Mutating a minibinder against the Bacteroides WbuC cupin protein

The target is the cupin fold metalloprotein WbuC, a cupin domain-containing protein from Bacteroides.

Target sequence: MKIIGKSIVAEVHEKSRISERLRMNYNIHESLDEDIHKLLNSLQPETFMPIHRHLHPPKKETFVLLQGAIEVLQYDDNKNIVERHLMSGESGNIICEIMPGEWHSLRVLEPDTLILEIKKGPYIPFQDIDLLK

Starting minibinder sequence: GLEEEVKEIAKKNYDEEEIAQAIYQIEKVKAEYGSLEEAAEALGEKLAIQLKPSEETLEKLRSLLQ

Predicted complex (target, then binder):
Amino acid sequence: MKIIGKSIVAEVHEKSRISERLRMNYNIHESLDEDIHKLLNSLQPETFMPIHRHLHPPKKETFVLLQGAIEVLQYDDNKNIVERHLMSGESGNIICEIMPGEWHSLRVLEPDTLILEIKKGPYIPFQDIDLLK
Amino acid sequence: GLEEEVKEIAKKNYDEEEIAQAIYQIEKVKAEYGSLEEAAEALGEKLAIQLKPSEETLEKLRSLLQ
């Protein structure tokens, strides 16, 4: 049995605040080769998130809002925003599922935002065609 | 090896997936480009899209192309 609580959450927030990318994961899975990846992602408002998709290989990705607020953005092939959803305690939107091939990014609205991400493993590095330039 | 060197350079700033991505890009540009200068330029372009490293971090990662 493994319990993740306030001390681990505080640590990952501290790491995200000092990271040059202004975010940091805490992996609940033990290796990148596991079949199911679950991770906490701590995010700060100015974090850089490229517009990307999970198509090579195709993967669903689930985000669960635990603290703070984000805006989830979906794009067409020309970088036009085609969907925009506020996730926060006030909006009541707490779970987002990104389908394979959907171009997406996040905008972080509050300091120390925390999401749970769930996706199929193993981790495979992004190919250039899965990044929208 | 390369994995340990990238981990040492990036451990405060990048998570495990980002470290794996940096390793992948270093290996890819070493295989695709014949000159150190071309590989270094390509690495900077690829990492800017994904990781947006600081100049200090990028220069350290570029040193691994040799």

All structures and mutation effects described here come from computation, and none has been measured in the laboratory.

The first mutant changes E to A at position 18, in the binder's second helix, where the glutamate lies against target R21 and forms salt bridges with target R21 and R23. Predicted affinity falls sharply, and the starting design remains the current lead. The mutant cannot be placed reliably on the target, probably because alanine has neither the charge nor the reach to engage the arginines.

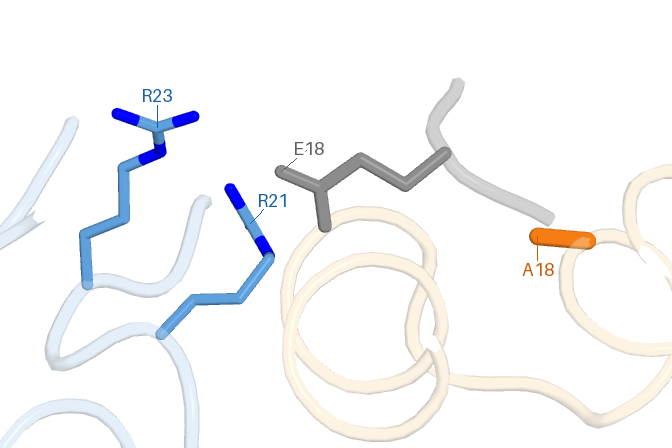
E to A at position 18, overlaid on the earlier pose, with the old side chain in gray, the new one in orange and target R21 and R23 in blue. Each close-up shows one of several predicted models, with close polar atoms joined by dashes; the discussion ignores those that don't recur across predictions.

The next mutant combines I to E at position 49, in the third helix, with S to Y at position 54, in the following loop. I49 rests on target L131 and K133, while S54 hydrogen bonds to target E20 through both backbone and side chain. This design is expected to be a much weaker binder and is set aside. No dependable binding mode emerges. A charge beside leucine could be costly, as could a bulky ring replacing a small hydrogen bond donor.

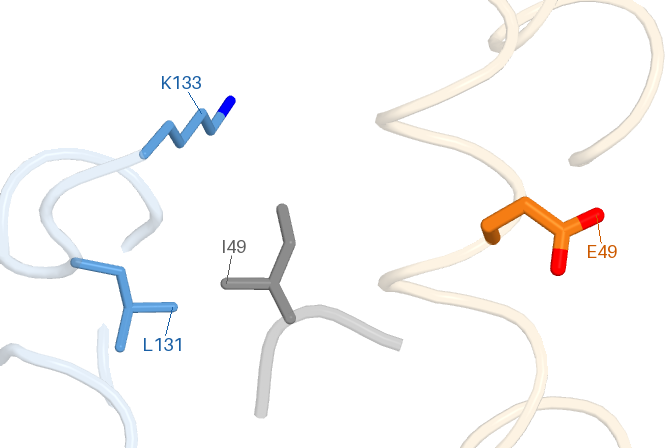
I to E at position 49, overlaid on the earlier pose beside target L131 and K133.

At position 13, in the first helix, N is changed to Y. The asparagine lies against target E20 and hydrogen bonds to its backbone, while its own backbone bonds to target S19. The mutant is predicted to bind far more weakly than the current lead, and its position on the target is uncertain. A short polar side chain seems to fit this target loop in a way that a large aromatic one cannot.

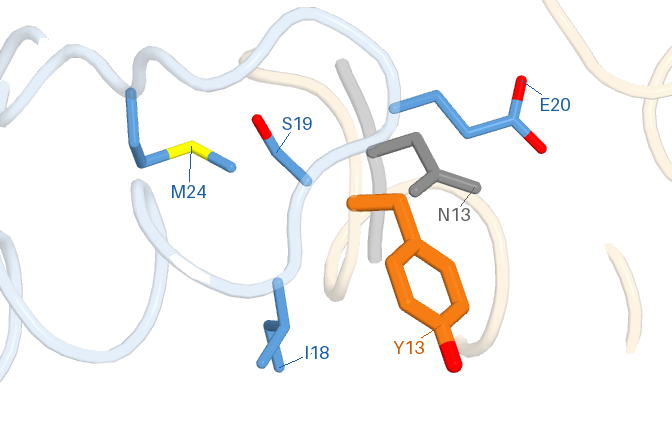
N to Y at position 13, with target I18, S19, E20 and M24.

In the fourth helix, T to V at position 57 alters a residue that hydrogen bonds to target E20. Predicted affinity falls, so the threonine stays. There is no trustworthy model of the new contacts, but valine is nearly the same shape as threonine, with a methyl in place of the hydroxyl. That points to the hydrogen bond as the useful feature.

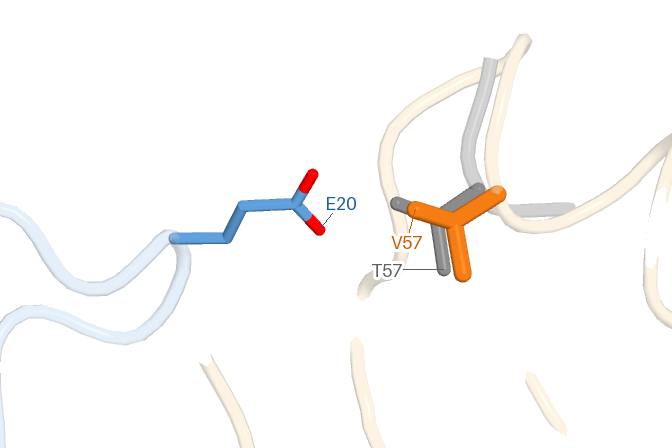
T to V at position 57, with target E20.

E to K at position 18 is next paired with I to P at position 49. The glutamate pairs with target R21 and R23, and the isoleucine touches target L131 and K133. Modelled binding is much weaker, and neither mutation is kept. The complex is poorly defined, though lysine would plausibly be repelled by the arginines. Proline can also disturb a helix, but this mutant cannot show whether it does so here.

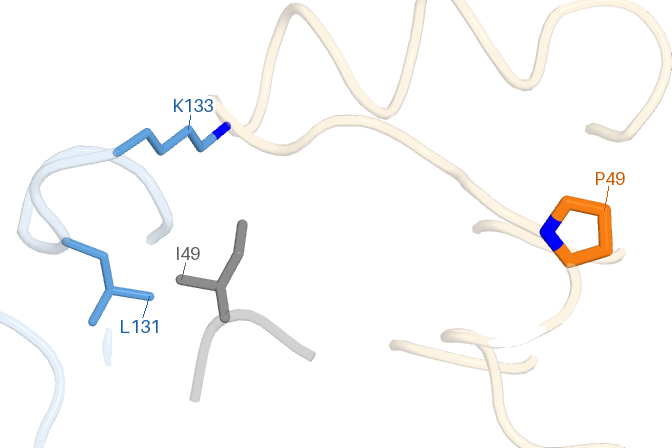
I to P at position 49, overlaid on the earlier pose near target L131 and K133.

Another mutant carries N to D at position 13 and Q to M at position 50. N13 contacts target S19 and E20, and Q50, in the third helix, leans on target L131. Predicted affinity rises, and this design becomes the current lead. D13 preserves the asparagine's hydrogen bonds, despite bringing a negative charge close to target E20, and M50 still meets target L131. Methionine may be the better partner for a nonpolar leucine, but the gain can only be assigned to the pair.

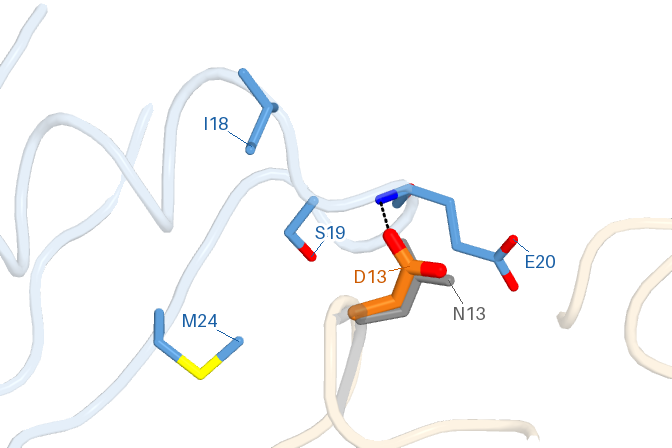
N to D at position 13, with target I18, S19, E20 and M24.

On this background, the second helix receives A to E at position 20 and Q to Y at position 21. A20 sits against target Y123. Q21 hydrogen bonds to target Y123 and the backbone of target F126, and lies along target P125 and F126. The result is expected to be a far weaker binder and is dropped. With no reliable complex to inspect, crowding, added charge and lost hydrogen bonds are all possible causes.

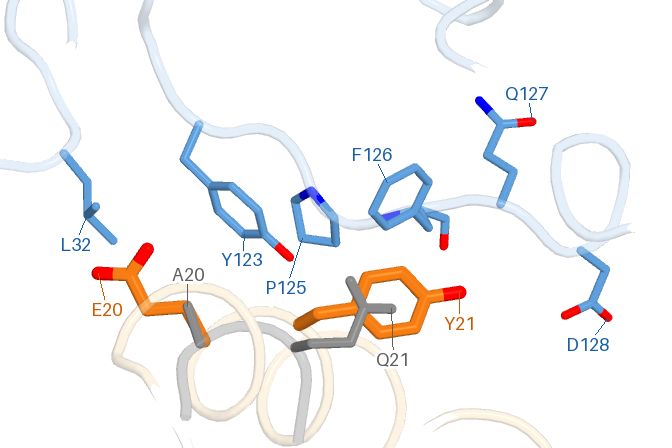
A to E at position 20 and Q to Y at position 21, overlaid on the earlier pose near target L32, Y123, P125 and F126.

Q to Y at position 21 now comes with D to N at position 15. Q21 has the contacts just described, and D15, in the loop before the second helix, touches and hydrogen bonds to target N25. The mutant is predicted to bind more tightly, and both mutations join the current lead. Y21 gives up the glutamine's hydrogen bonds but rests on target P125 and F126, whose rings are natural partners for an aromatic side chain. N15 stays against target N25, without a hydrogen bond in this model.

The neighbours shift too. Binder E17 gains hydrogen bonds to target N25, N27 and H29 while losing its salt bridge to target K119, and binder Y14 loses contact with target E20. Removing a charge from this acidic stretch may help E17 settle differently, although neither mutation is tested alone.

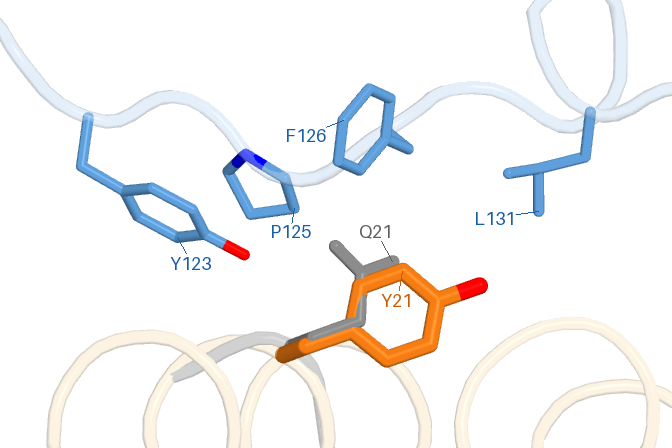
Q to Y at position 21, with target Y123, P125, F126 and L131.

A to M at position 22 changes a second-helix residue that has no persistent contact with the target. Predicted affinity rises, and M22 is carried forward. The methionine makes no lasting contact either, but binder Y14 again touches and hydrogen bonds to target E20. Direct contacts at position 22 do not explain the gain, which might come from altered packing within the binder.

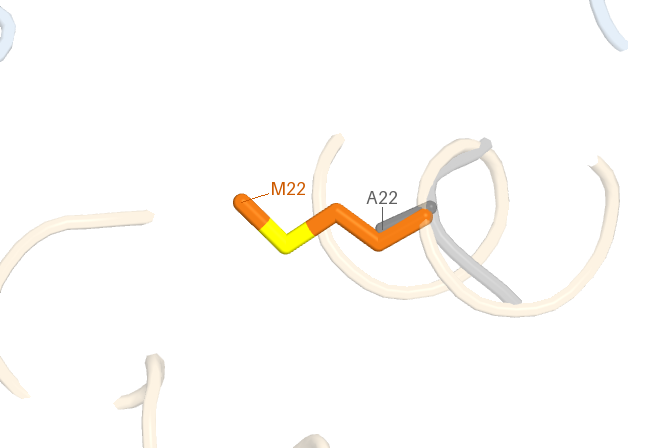
A to M at position 22, with no target residue near enough to be drawn.

The following mutant has E to L at position 17 and K to E at position 46. E17 hydrogen bonds to target N25, N27 and H29, touches target L32 and Y123, and bonds to that tyrosine through its backbone. K46, in the third helix, forms a salt bridge with target D128. Computed affinity drops steeply, leaving the current lead in place. No clear bound arrangement is found. Either mutation could be responsible, since a leucine side chain cannot hydrogen bond and E46 would face a like charge.

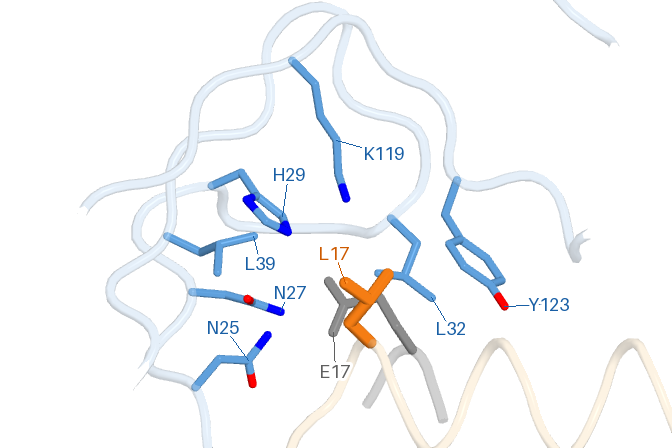
E to L at position 17, overlaid on the earlier pose among target residues including N25, N27, H29 and Y123.

A to E at position 20 is then combined with I to P at position 49. The alanine touches target Y123, and the isoleucine touches target L131 and K133. Predicted affinity is about the same, so the current lead is retained. Binder E20 reaches target L32 as well as Y123, while P49 keeps only target K133. The backbone of binder M50 gains a hydrogen bond to target R21, and binder K46 loses its salt bridge to target D128.

These gains and losses may offset each other. The tolerance of proline here also suggests that lysine at position 18 was the main problem in their earlier pairing, though the background has since changed.

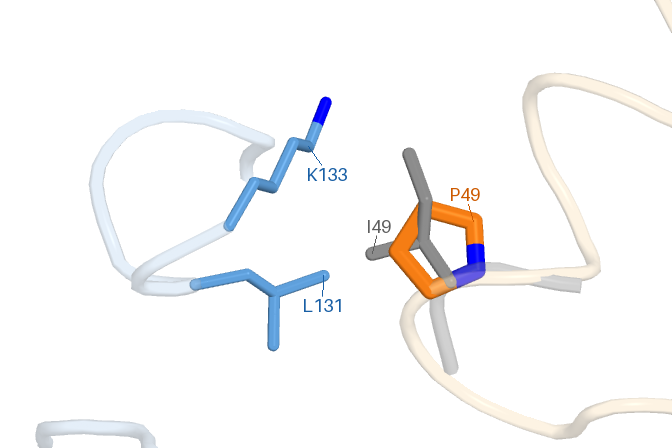
I to P at position 49, with target L131 and K133.

Next come E to R at position 16 and T to N at position 57. E16, in the second helix, hydrogen bonds to target N27 and lies against target L32, while T57 bonds to target E20. This mutant is predicted to bind much more weakly and is not kept. Its contacts cannot be read with confidence. Position 57 has already proved sensitive to losing its hydroxyl, and a longer, oppositely charged residue at position 16 may add to the cost.

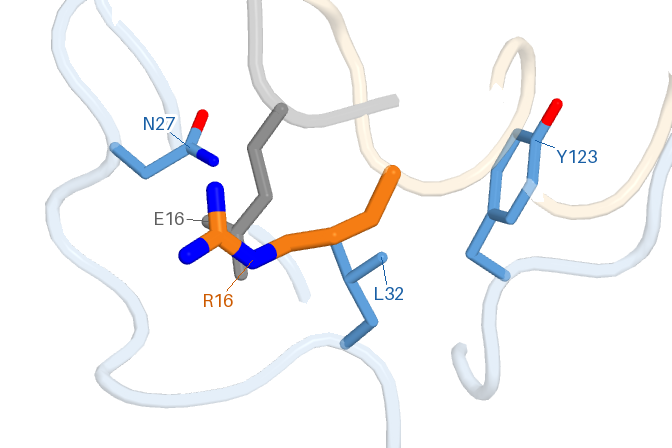
E to R at position 16, overlaid on the earlier pose beside target N27, L32 and Y123.

E to G at position 18 is tried with K to I at position 52. In the current lead, E18 lies against target R21 and forms a salt bridge with it, and the loop residue K52 rests on target F48. A large fall in predicted affinity rules the pair out, and the modelled complex is unreliable. Every replacement of E18 has accompanied such a fall, which suggests that its negative charge matters. Glycine may also loosen the helix, and the isoleucine's share is unknown.

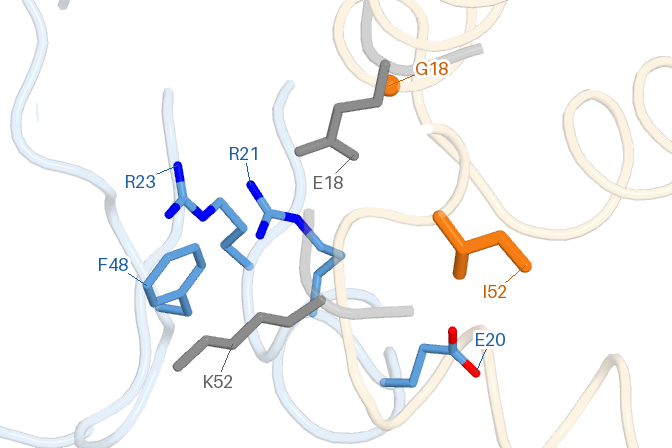
E to G at position 18 and K to I at position 52, overlaid on the earlier pose with target E20, R21, R23 and F48.

A to E at position 20 is now made alone, replacing the alanine that touches target Y123. Expected binding is essentially unchanged, and the current lead keeps A20. The glutamate contacts target L32 and Y123 with no evident benefit. It is therefore tolerated beside binder Y21, although that same pair fared badly before N15 and M22 were introduced. One possibility is that, with D15 still present, it made this region too acidic.

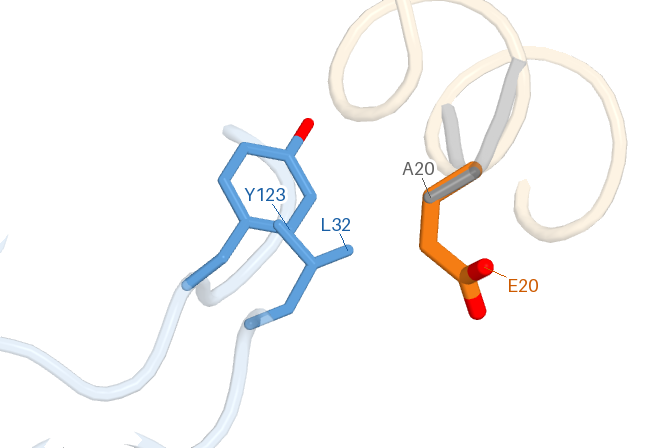
A to E at position 20, with target L32 and Y123.

Another mutant joins E to K at position 5 with A to E at position 20. E5, in the first helix, has no regular target partner, and A20 meets target Y123. Predicted affinity holds about level, and neither mutation is adopted. K5 makes no sustained contact, and binder E20 again touches target L32 and Y123. The charge reversal probably matters little because it lies outside the interface.

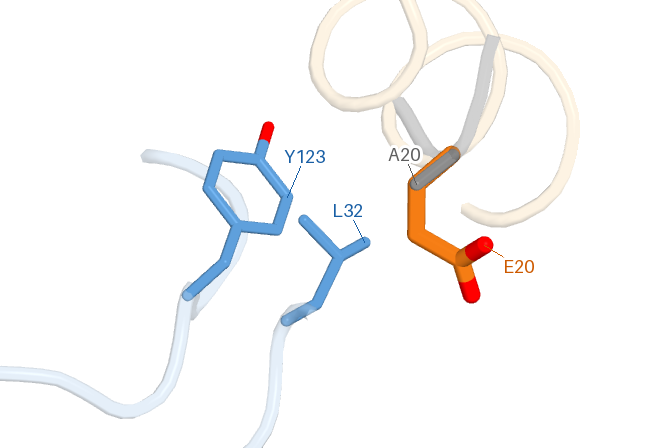
A to E at position 20 in the double mutant, with target L32 and Y123.

D to N at position 13 is paired with N to L at position 15. D13 touches and hydrogen bonds to target S19 and E20, and in the current lead N15 both touches and hydrogen bonds to target N25. The mutant is expected to be a much weaker binder and is discarded. It has no well-defined placement on the target. Since N13 was compatible with the starting interface, suspicion falls on leucine, whose side chain cannot hydrogen bond to target N25, but the effects are not separated.

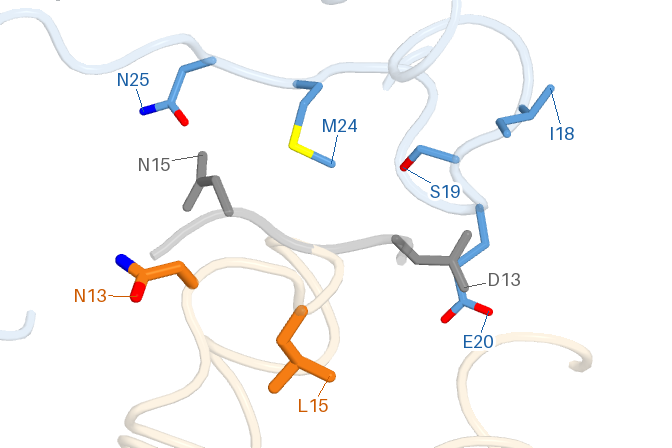
D to N at position 13 and N to L at position 15, overlaid on the earlier pose near target S19, E20, M24 and N25.

The best design overall carries N to D at position 13, D to N at position 15, Q to Y at position 21, A to M at position 22 and Q to M at position 50. It is predicted to bind far more tightly than the starting design, with a confidently modelled interface.

Final sequence: GLEEEVKEIAKKDYNEEEIAYMIYQIEKVKAEYGSLEEAAEALGEKLAIMLKPSEETLEKLRSLLQ

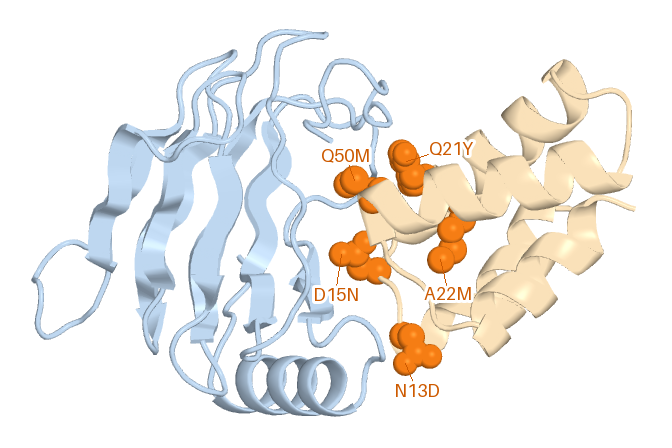
The whole final complex, with the target in pale blue, the binder in pale orange and the side chains that differ from the start as orange spheres.

The predictions favor a binder that meets target S19 through H29 with well-matched polar groups. The clearest cases are glutamate at binder position 18, facing target R21, and a hydroxyl at position 57, which joins binder Y14 and S54 around target E20. Short polar residues are favored at positions 13 and 15, and glutamates at 16 and 17 supply hydrogen bonds around target N25, N27 and H29, though most of that evidence comes from paired mutations.

On the target's more nonpolar patch, the favored design sets binder Y21 and Y24 against target P125, Y21 and M50 against target F126, and I49 and M50 against target L131. Methionine at binder position 22 appears to help indirectly, while positions 5, 20 and 49 tolerate the changes tried on the final background. The predictions argue against removing or reversing the charge at position 18, putting a bulky ring at 13 or losing the hydroxyl at 57. Less certainly, they also disfavor leucine at 15 or 17, arginine at 16 and tyrosine at 54.